# Design review: a nanobody against an archaeal proteasome assembly chaperone family protein

The target is a proteasome assembly chaperone family protein from Archaea; the sequence shown may be one domain of it.

Target sequence: MLEASIERGDVRHKASMLLMDNAVLVLFYEEPMRIGTLAFSTPGLRGGATTSSVLLGGKYLIAARALAERAAALFNRMSLVSLNTRLSEGEALRLYSQLLDKVRGEGKSVDLSREKLEVKDESGHDGQDRGRQG

Starting nanobody sequence: QVQLQESGGGLVQPGGSLRLSCAASGSISRIDRMGWYRQAPGKQREQVATIINGDITYYADSVKGRFTISRDNAKNTVYLQMNSLKPEDTAVYYCNALKYISVKSSYDSWGQGTQVTVSS

Structure prediction before any mutation:
């Protein structure tokens, strides 16, 4: 699970993301990790109407639906978004949009590191074998 | 009861630019999301560019870096600046405005669409 955080005042705001083949799950929270308002979205549909909904909770209707739609669009997958915060709805939407971008960037960085490791085995100098001195 | 009027479409050569406008009128006390969608013949309508809360933007990967969405709140108008146009950008472009109403429902409005054709 990939994570990112932003500090605001005395509060650390976190996103934890699980990217699956057909879906993305993003948990937005202030520590400790808790489920809050849960929203679902699909990526762009024929007809163009919104396909997001809140599945659990009664607060943060706008922020949760908007964040789920953004996640679905950014990852081209179904999305589930949990939003557990004391922020106002507007602040949550702004800050957690930034967190979503940040945690997406962490996924790209990990992928690049893995690619570098895969090209690595070319040295006849395993030369640390060179502990052999005769 | 939001009404949307698109303008700015047309025929342009590859590499060219167009600027689409979408003016909103009617009962527009709060619009949560505005955006542009496009539909090429035989394809599903797809999201192109979205602006939420007047300032939070995101784009389809195929247009990122070439298209810019912006909103003029004083005129209740959203713009799509389209640069470096390619033949695959040919489509009818639709403006959408949406207000979230409840846990599942939204009130949204669509424009009539404006044709963008990119060809030599």
């Amino acid at each position: 699970m990939l994570e990112a955080s932003i500090e605001r005042g005395d509060v650390r705001h976190k996103a934890s993301m699980l990217l699956m083949d057909n879906a993305v799950l993003v948990l937005f929270y202030e520590e400790p990790m808790r489920i809050g308002t849960l929203a679902f979205s699909t990526p762009g549909l024929r007809g163009g109407a919104t396909t997001s909904s809140v599945l659990l909770g009664g607060k943060y209707l706008i922020a949760a639906r908007a964040l789920a739609e953004r996640a679905a669009a950014l990852f081209n997958r179904m999305s589930l978004v949990s939003l557990n915060t004391r922020l106002s709805e507007g602040e949550a939407l702004r800050l957690y949009s930034q967190l979503l971008d940040k945690v997406r960037g962490e996924g790209k960085s990990v992928d690049l590191s893995r690619e570098k490791l895969e090209v690595k085995d070319e040295s006849g100098h395993d030369g640390q074998d060179r502990g052999r001195q005769g | 009861q939001v009404q949307l009027q698109e303008s700015g479409g047309g025929l342009v050569q590859p590499g060219g630019s167009l600027r689409l406008s979408c003016a909103a009128s009617g009962s527009i006390s709060r619009i949560d999301r505005m955006g542009w969608y496009r539909q090429a013949p035989g394809k599903q309508r797809e999201q192109v560019a979205t602006i939420i809360n007047g300032d939070i933007t995101y784009y389809a990967d195929s247009v990122k870096g070439r298209f810019t969405i912006s909103r003029d709140n004083a005129k209740n108008t959203v713009y799509l600046q389209m640069n470096s146009l390619k033949p695959e950008d040919t489509a009818v472009y639709y403006c959408n405005a949406l207000k979230y109403i409840s846990v599942k429902s939204s009130y949204d409005s669509w424009g009539q669409g404006t044709q963008v054709t990119v060809s030599s």

Every structure and binding outcome discussed here is a computer prediction made from modeled complexes of the two proteins, not a laboratory measurement. Residues are numbered sequentially along each chain as shown, not by an antibody numbering scheme.

## 1. V103D

V103 sits in the binder's CDR3. Its backbone hydrogen-bonds with the backbone of target V54, and its side chain packs against the same residue. The replacement puts a charged aspartate there.

The calculation sees this as harmless: the candidate ranks about level with the starting design, which stays the baseline. D103 keeps both contacts with V54, but the binder shifts, and L98 loses its packing on target T50 while K104 loses a backbone hydrogen bond to R65. The surviving backbone pairing may be why the change in polarity costs so little.

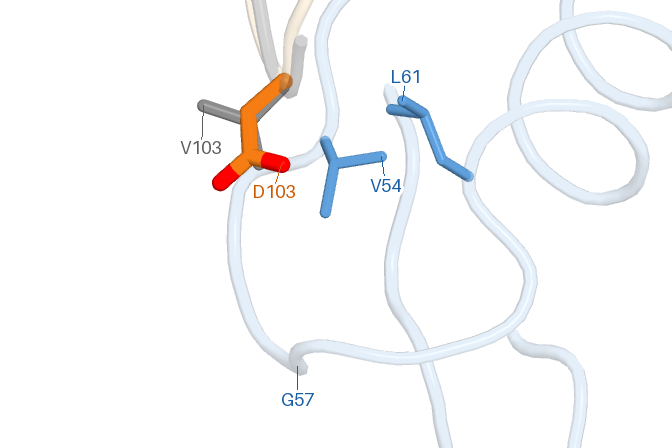
V103D in close-up, with the old side chain in gray, the new one in orange and target residues V54, G57 and L61 in blue. Only one of the repeated predictions is pictured each time, with dashes for its possible hydrogen bonds; some don't hold up in repeat predictions, and the text doesn't count them.

## 2. R33Y/S102L

R33, in CDR1, forms a salt bridge with target E69. S102, in CDR3, gives a backbone hydrogen bond to target R65. The first replacement swaps a positive charge for a neutral aromatic ring; the second swaps a small polar side chain for a greasy one.

Together they are predicted to be very harmful, and the baseline stands. The model finds no reliable placement for this candidate, so its contacts cannot be read. Leaving E69 without its positive partner is a likely factor, but the pair does not separate the two effects.

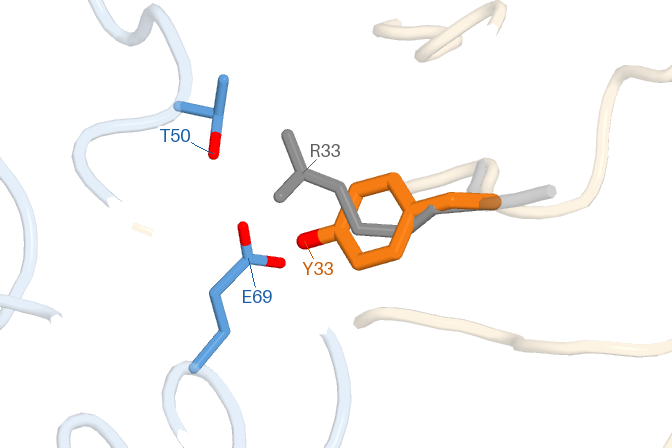
R33Y laid onto the baseline's pose, near target residues T50 and E69.

## 3. Y100F/V103D

Y100, in CDR3, packs on target I62, R65 and E69 and hydrogen-bonds to E69. Phenylalanine keeps the ring but drops the hydroxyl. V103D returns beside it, at the position that pairs with V54.

This candidate is strongly disfavored by the calculation and is not carried forward. Its predicted pose is too uncertain to give contacts. Since V103D alone is about neutral on this same baseline, suspicion falls on Y100F, perhaps through the lost hydrogen bond to E69, though a combined effect remains possible.

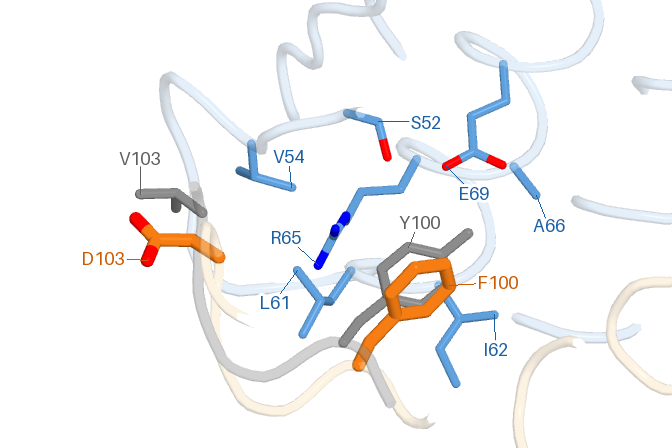
Y100F and V103D, with target residues S52, V54, L61, I62, R65, A66 and E69.

## 4. D55Y/L98H

D55, in CDR2, makes a salt bridge with target R94. L98, in CDR3, packs on target T50. Tyrosine removes the negative charge at 55, and histidine puts a more polar ring at 98.

The pair is expected to make a much weaker binder, so the baseline is unchanged. No dependable arrangement of the complex emerges. Losing the acid that faces R94 could explain this, but L98H changes at the same time and may share the blame.

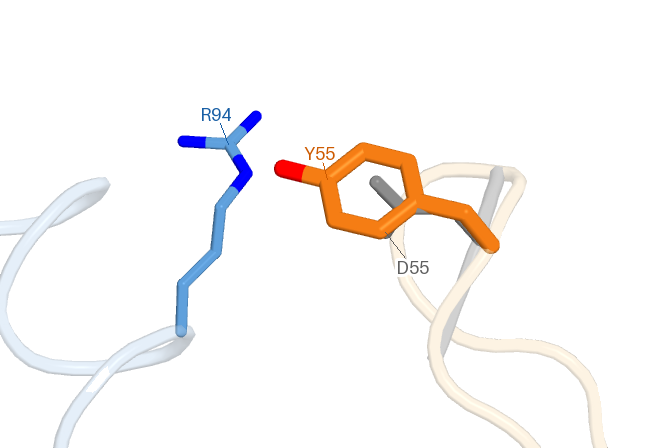
D55Y laid onto the baseline's pose, beside target residue R94.

## 5. S106T/D108Y

Both positions are in CDR3. S106 hydrogen-bonds to target R65, while D108 makes only slight contact with target A49. Threonine is a modest enlargement that keeps the hydroxyl; tyrosine replaces a charge with a large aromatic ring.

The calculation favors this candidate, which becomes the baseline. T106 keeps the bond to R65, and Y108 now packs on A49. Elsewhere, Y58 gains packing and a hydrogen bond with target S97, although K64 comes near R70, which has the same charge. A ring probably suits small, nonpolar A49 better than an acid does, but the two replacements are not tested apart.

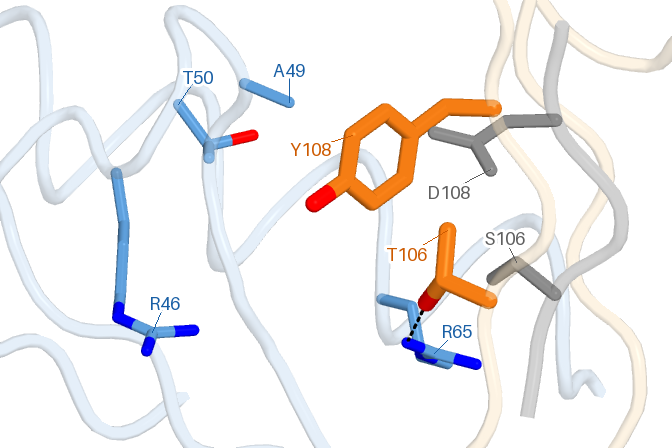
S106T and D108Y, with target residues R46, A49, T50 and R65.

## 6. D55G

D55 is replaced again, this time alone. Its salt bridge with target R94 is still present in the new baseline, and glycine offers no side chain to replace it.

Binding is predicted to weaken greatly, and the candidate is dropped. Once more the model cannot place the binder with confidence. With nothing else changed, the loss belongs to position 55, and the missing negative charge opposite R94 is the probable cause.

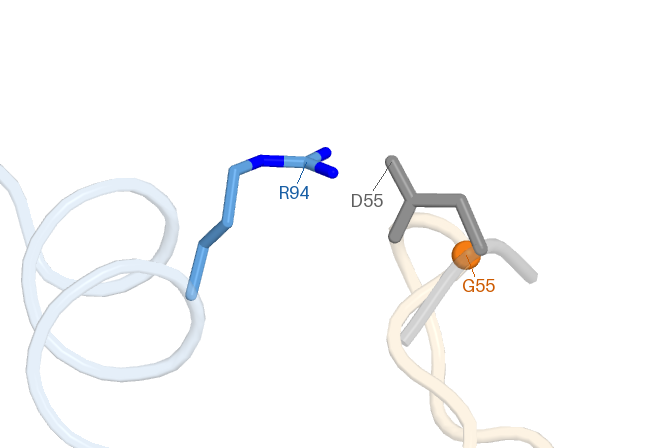
D55G laid onto the baseline's pose, with target residue R94.

## 7. Y108F

The baseline's Y108, in CDR3, packs on target A49. Phenylalanine keeps the aromatic ring and removes only its hydroxyl.

This single replacement is predicted to be helpful, and F108 enters the baseline. The ring now packs on G48 as well as A49, binder R45 gains packing on target L45, and K64 no longer crowds R70. The likely reason is that a fully nonpolar ring suits this patch of small residues better than one bearing a polar group.

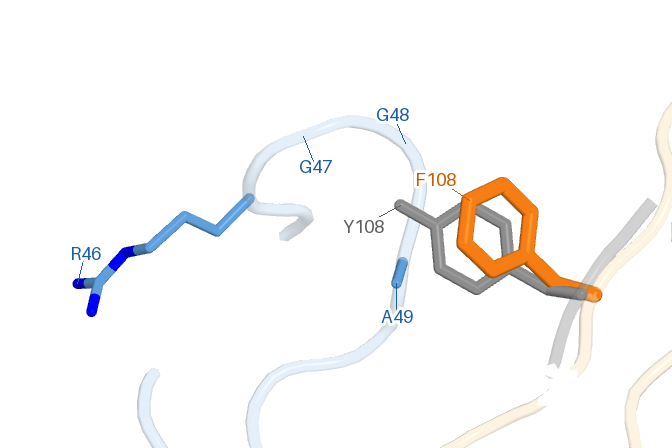
Y108F, with target residues R46, G47, G48 and A49.

## 8. I31F/I52F/V103D

I31, in CDR1, has no steady contact with the target. I52, in CDR2, packs on target L93. V103 pairs with and packs on V54, as before. Two replacements enlarge nonpolar side chains into aromatic ones, and the third brings back the aspartate.

The trio is expected to be a stronger binder and becomes the baseline. F52 packs on both A66 and L93, D103 keeps its V54 contacts, and F31 still has no steady contact. G54 gains a backbone hydrogen bond to R94, and Y100 adds packing on L61. Against that, the D55 salt bridge with R94 and the T106 bond to R65 disappear. The broader nonpolar contact of F52 is a plausible source of the gain, but no candidate isolates it.

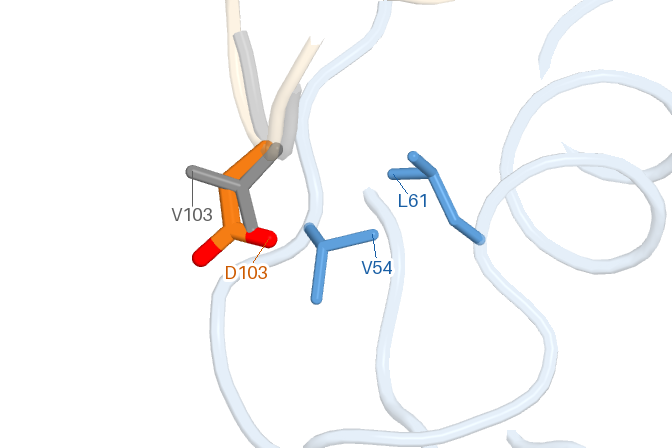
V103D, with target residues V54 and L61.

## 9. S105W

S105, in CDR3, makes a backbone hydrogen bond to target R65. Tryptophan replaces its small side chain with a very large one.

The calculation disfavors the change, and the baseline is kept. The backbone bond to R65 survives and T106 regains its own bond to R65, but the binder shifts and W110 loses its hydrogen bond to the backbone of target G48. The bulk of tryptophan may be what forces the shift.

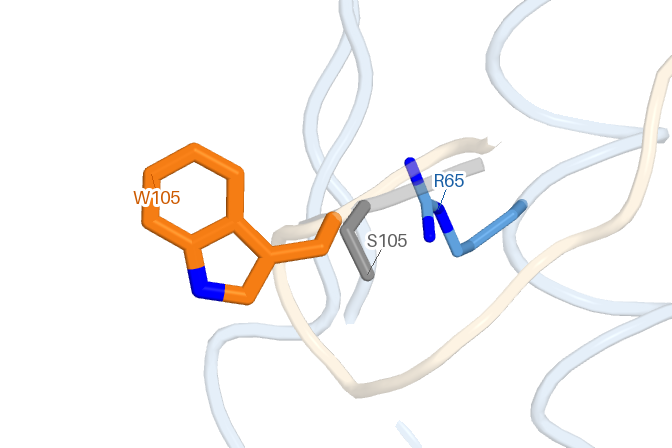
S105W, beside target residue R65.

## 10. D103S/S105D

D103 pairs with V54 through its backbone and packs on it; S105 holds R65 through its backbone. Serine shortens the first side chain and removes its charge, while aspartate adds a charge at the second.

Predicted binding falls sharply, and neither replacement is retained. Both backbone bonds persist, but S103 no longer packs on V54. The pose moves, Y58 trades its S97 contacts for packing on L74, and Y37 moves from L45 to G48. T106 again bonds to R65. The smaller serine may explain the lost V54 packing, but the contacts do not fully account for so large a drop.

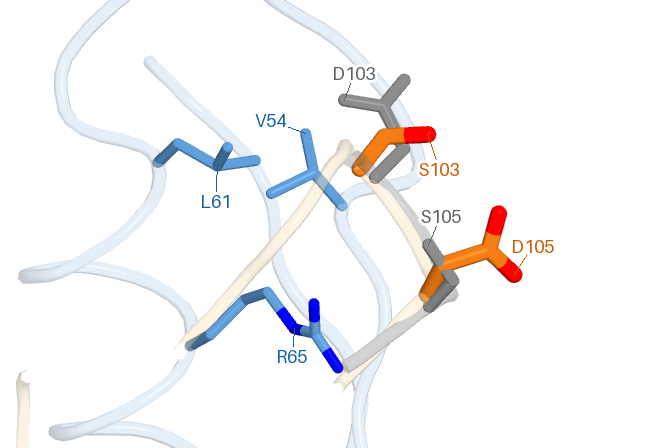
D103S and S105D, with target residues V54, L61 and R65.

## 11. G54K/Y100F

G54, in CDR2, makes a backbone hydrogen bond to target R94. Y100 packs on L61, I62, R65 and E69 and hydrogen-bonds to E69. Lysine adds a long, positively charged side chain, and phenylalanine again removes the tyrosine hydroxyl.

The pair is predicted to be harmful, though less severely than the previous candidate, and the baseline holds. K54 has only marginal contact with R94. F100 loses L61 and the E69 hydrogen bond but gains A66. The pose shifts, and Y58 gives up R70 and its bond to S97 for packing on A73. Placing lysine near the like-charged R94 is a reasonable suspect, alongside the lost E69 bond.

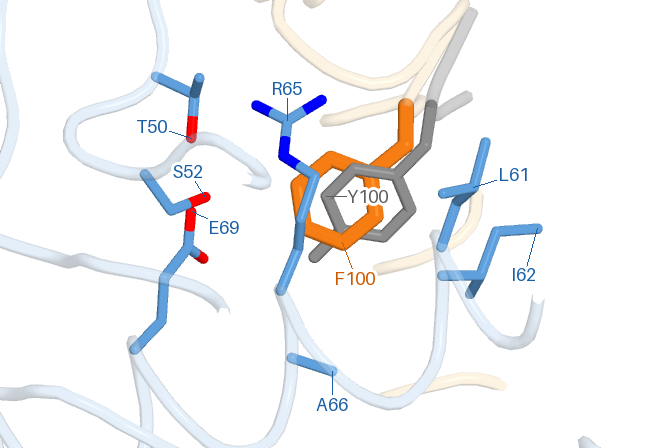
Y100F, with target residues T50, S52, L61, I62, R65, A66 and E69.

## 12. R33W

R33 still forms its salt bridge with target E69. Tryptophan is large and aromatic but carries no charge, and here it is the only replacement.

The candidate is expected to be a far weaker binder, leaving the baseline as it was. The modeled pose is unreliable, so no new contacts can be assigned. The loss of positive charge opposite E69 is the simplest explanation.

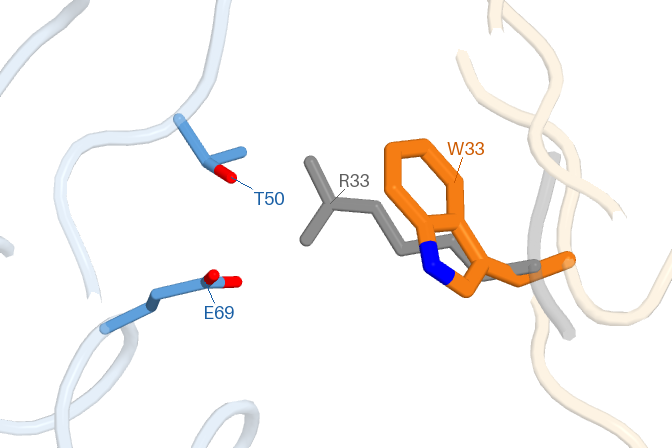
R33W laid onto the baseline's pose, near target residues T50 and E69.

## 13. D32M/L98Y/Y100K

D32, in CDR1, packs on target I62; L98 packs on T50; Y100 covers L61, I62, R65 and E69 and hydrogen-bonds to E69. The replacements are a flexible nonpolar side chain, a larger aromatic one and a positively charged one.

This combination is predicted to be severely harmful and goes no further. The model reaches no trustworthy pose. K100 gives up the aromatic ring and brings a positive charge close to R65, which may contribute, but three simultaneous changes prevent any firm assignment.

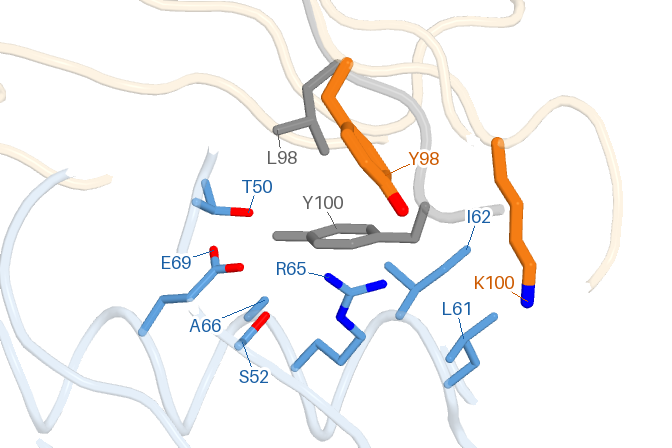
L98Y and Y100K laid onto the baseline's pose, with target residues T50, S52, L61, I62, R65, A66 and E69.

## 14. R33G

Position 33 changes alone again. Glycine removes the whole side chain, and with it the salt bridge to target E69.

The calculation strongly disfavors it, and R33 remains in the baseline. As with tryptophan, no credible binding pose results. Since a bulky neutral residue and a minimal one both fare badly, the missing charge is a likelier cause than size.

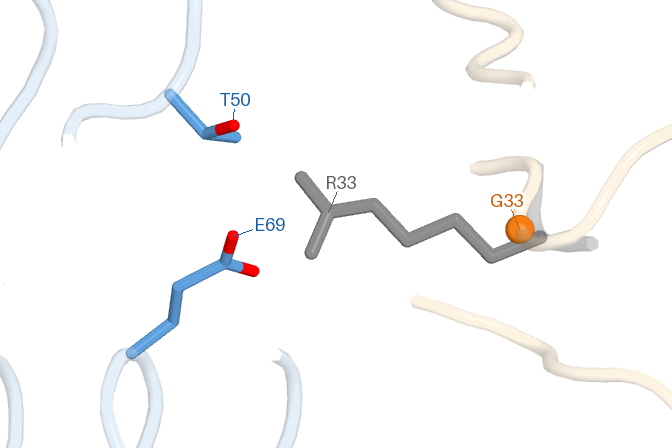
R33G laid onto the baseline's pose, near target residues T50 and E69.

## 15. Y58H/Y59E/S102Q

Y58, in CDR2, packs on target R70 and S97 and hydrogen-bonds to S97. Its neighbor Y59 makes a backbone hydrogen bond to R70, and S102 makes one to R65. The replacements bring in a smaller ring, a negative charge and a longer polar side chain.

Together they are predicted to weaken binding greatly, and the baseline survives. H58 packs on L74 instead, E59 has no lasting contact, and Q102 keeps the bond to R65. The pose shifts: T57 takes up a backbone bond to R70 and R33 gains a bond to the backbone of T50, but L98 loses T50 and Y100 loses L61. The lost contacts at 58 and 59 are likely contributors, though their shares are unknown.

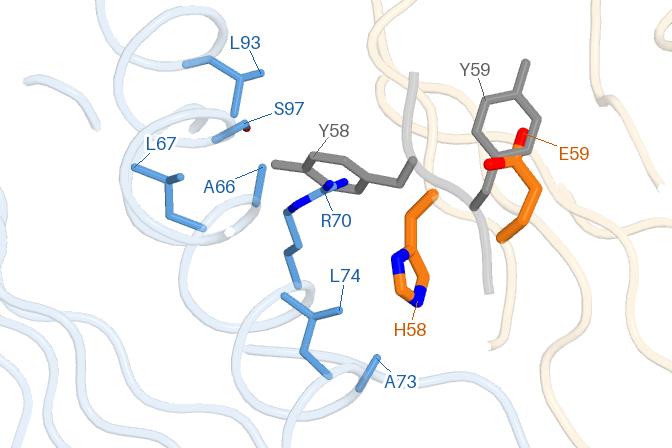
Y58H and Y59E, with target residues A66, L67, R70, A73, L74, L93 and S97.

## The best design

The best candidate is I31F/I52F/V103D, built on S106T and Y108F. It is predicted to bind far better than the starting design, with a confidently modeled interface.

Final nanobody sequence: QVQLQESGGGLVQPGGSLRLSCAASGSISRFDRMGWYRQAPGKQREQVATIFNGDITYYADSVKGRFTISRDNAKNTVYLQMNSLKPEDTAVYYCNALKYISDKSTYFSWGQGTQVTVSS

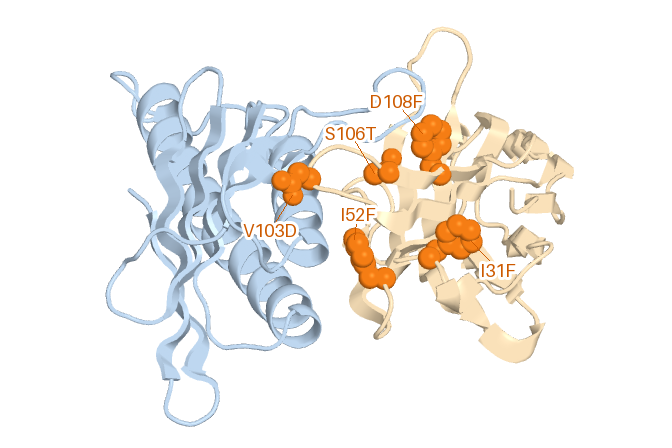
The whole final complex, with the target in pale blue, the binder in pale orange and the side chains that differ from the start shown as orange spheres.

## What this target wants from a binder

The predictions favor a positive charge at position 33, facing target E69: tryptophan and glycine each fail there alone, and tyrosine fails in company. They also favor keeping the acid at 55 near R94. Its salt bridge is absent from the best model, so its full role is unclear, but D55G alone is very costly.

Around target G48 and A49, position 108 wants a nonpolar aromatic ring, with phenylalanine preferred to tyrosine. Phenylalanine at 52 looks suited to A66 and L93, though it was tested only in a group. Tyrosine at 100 appears valuable for combining ring packing with a hydrogen bond to E69; every replacement there does poorly, but always alongside other changes.

Position 103 accepts valine or aspartate while its backbone pairs with V54. Position 105 is best left small, since tryptophan alone is harmful. Y58 and Y59 are worth keeping near R70 and S97, and added positive charge near R94 is best avoided, although the evidence for both comes from combined replacements.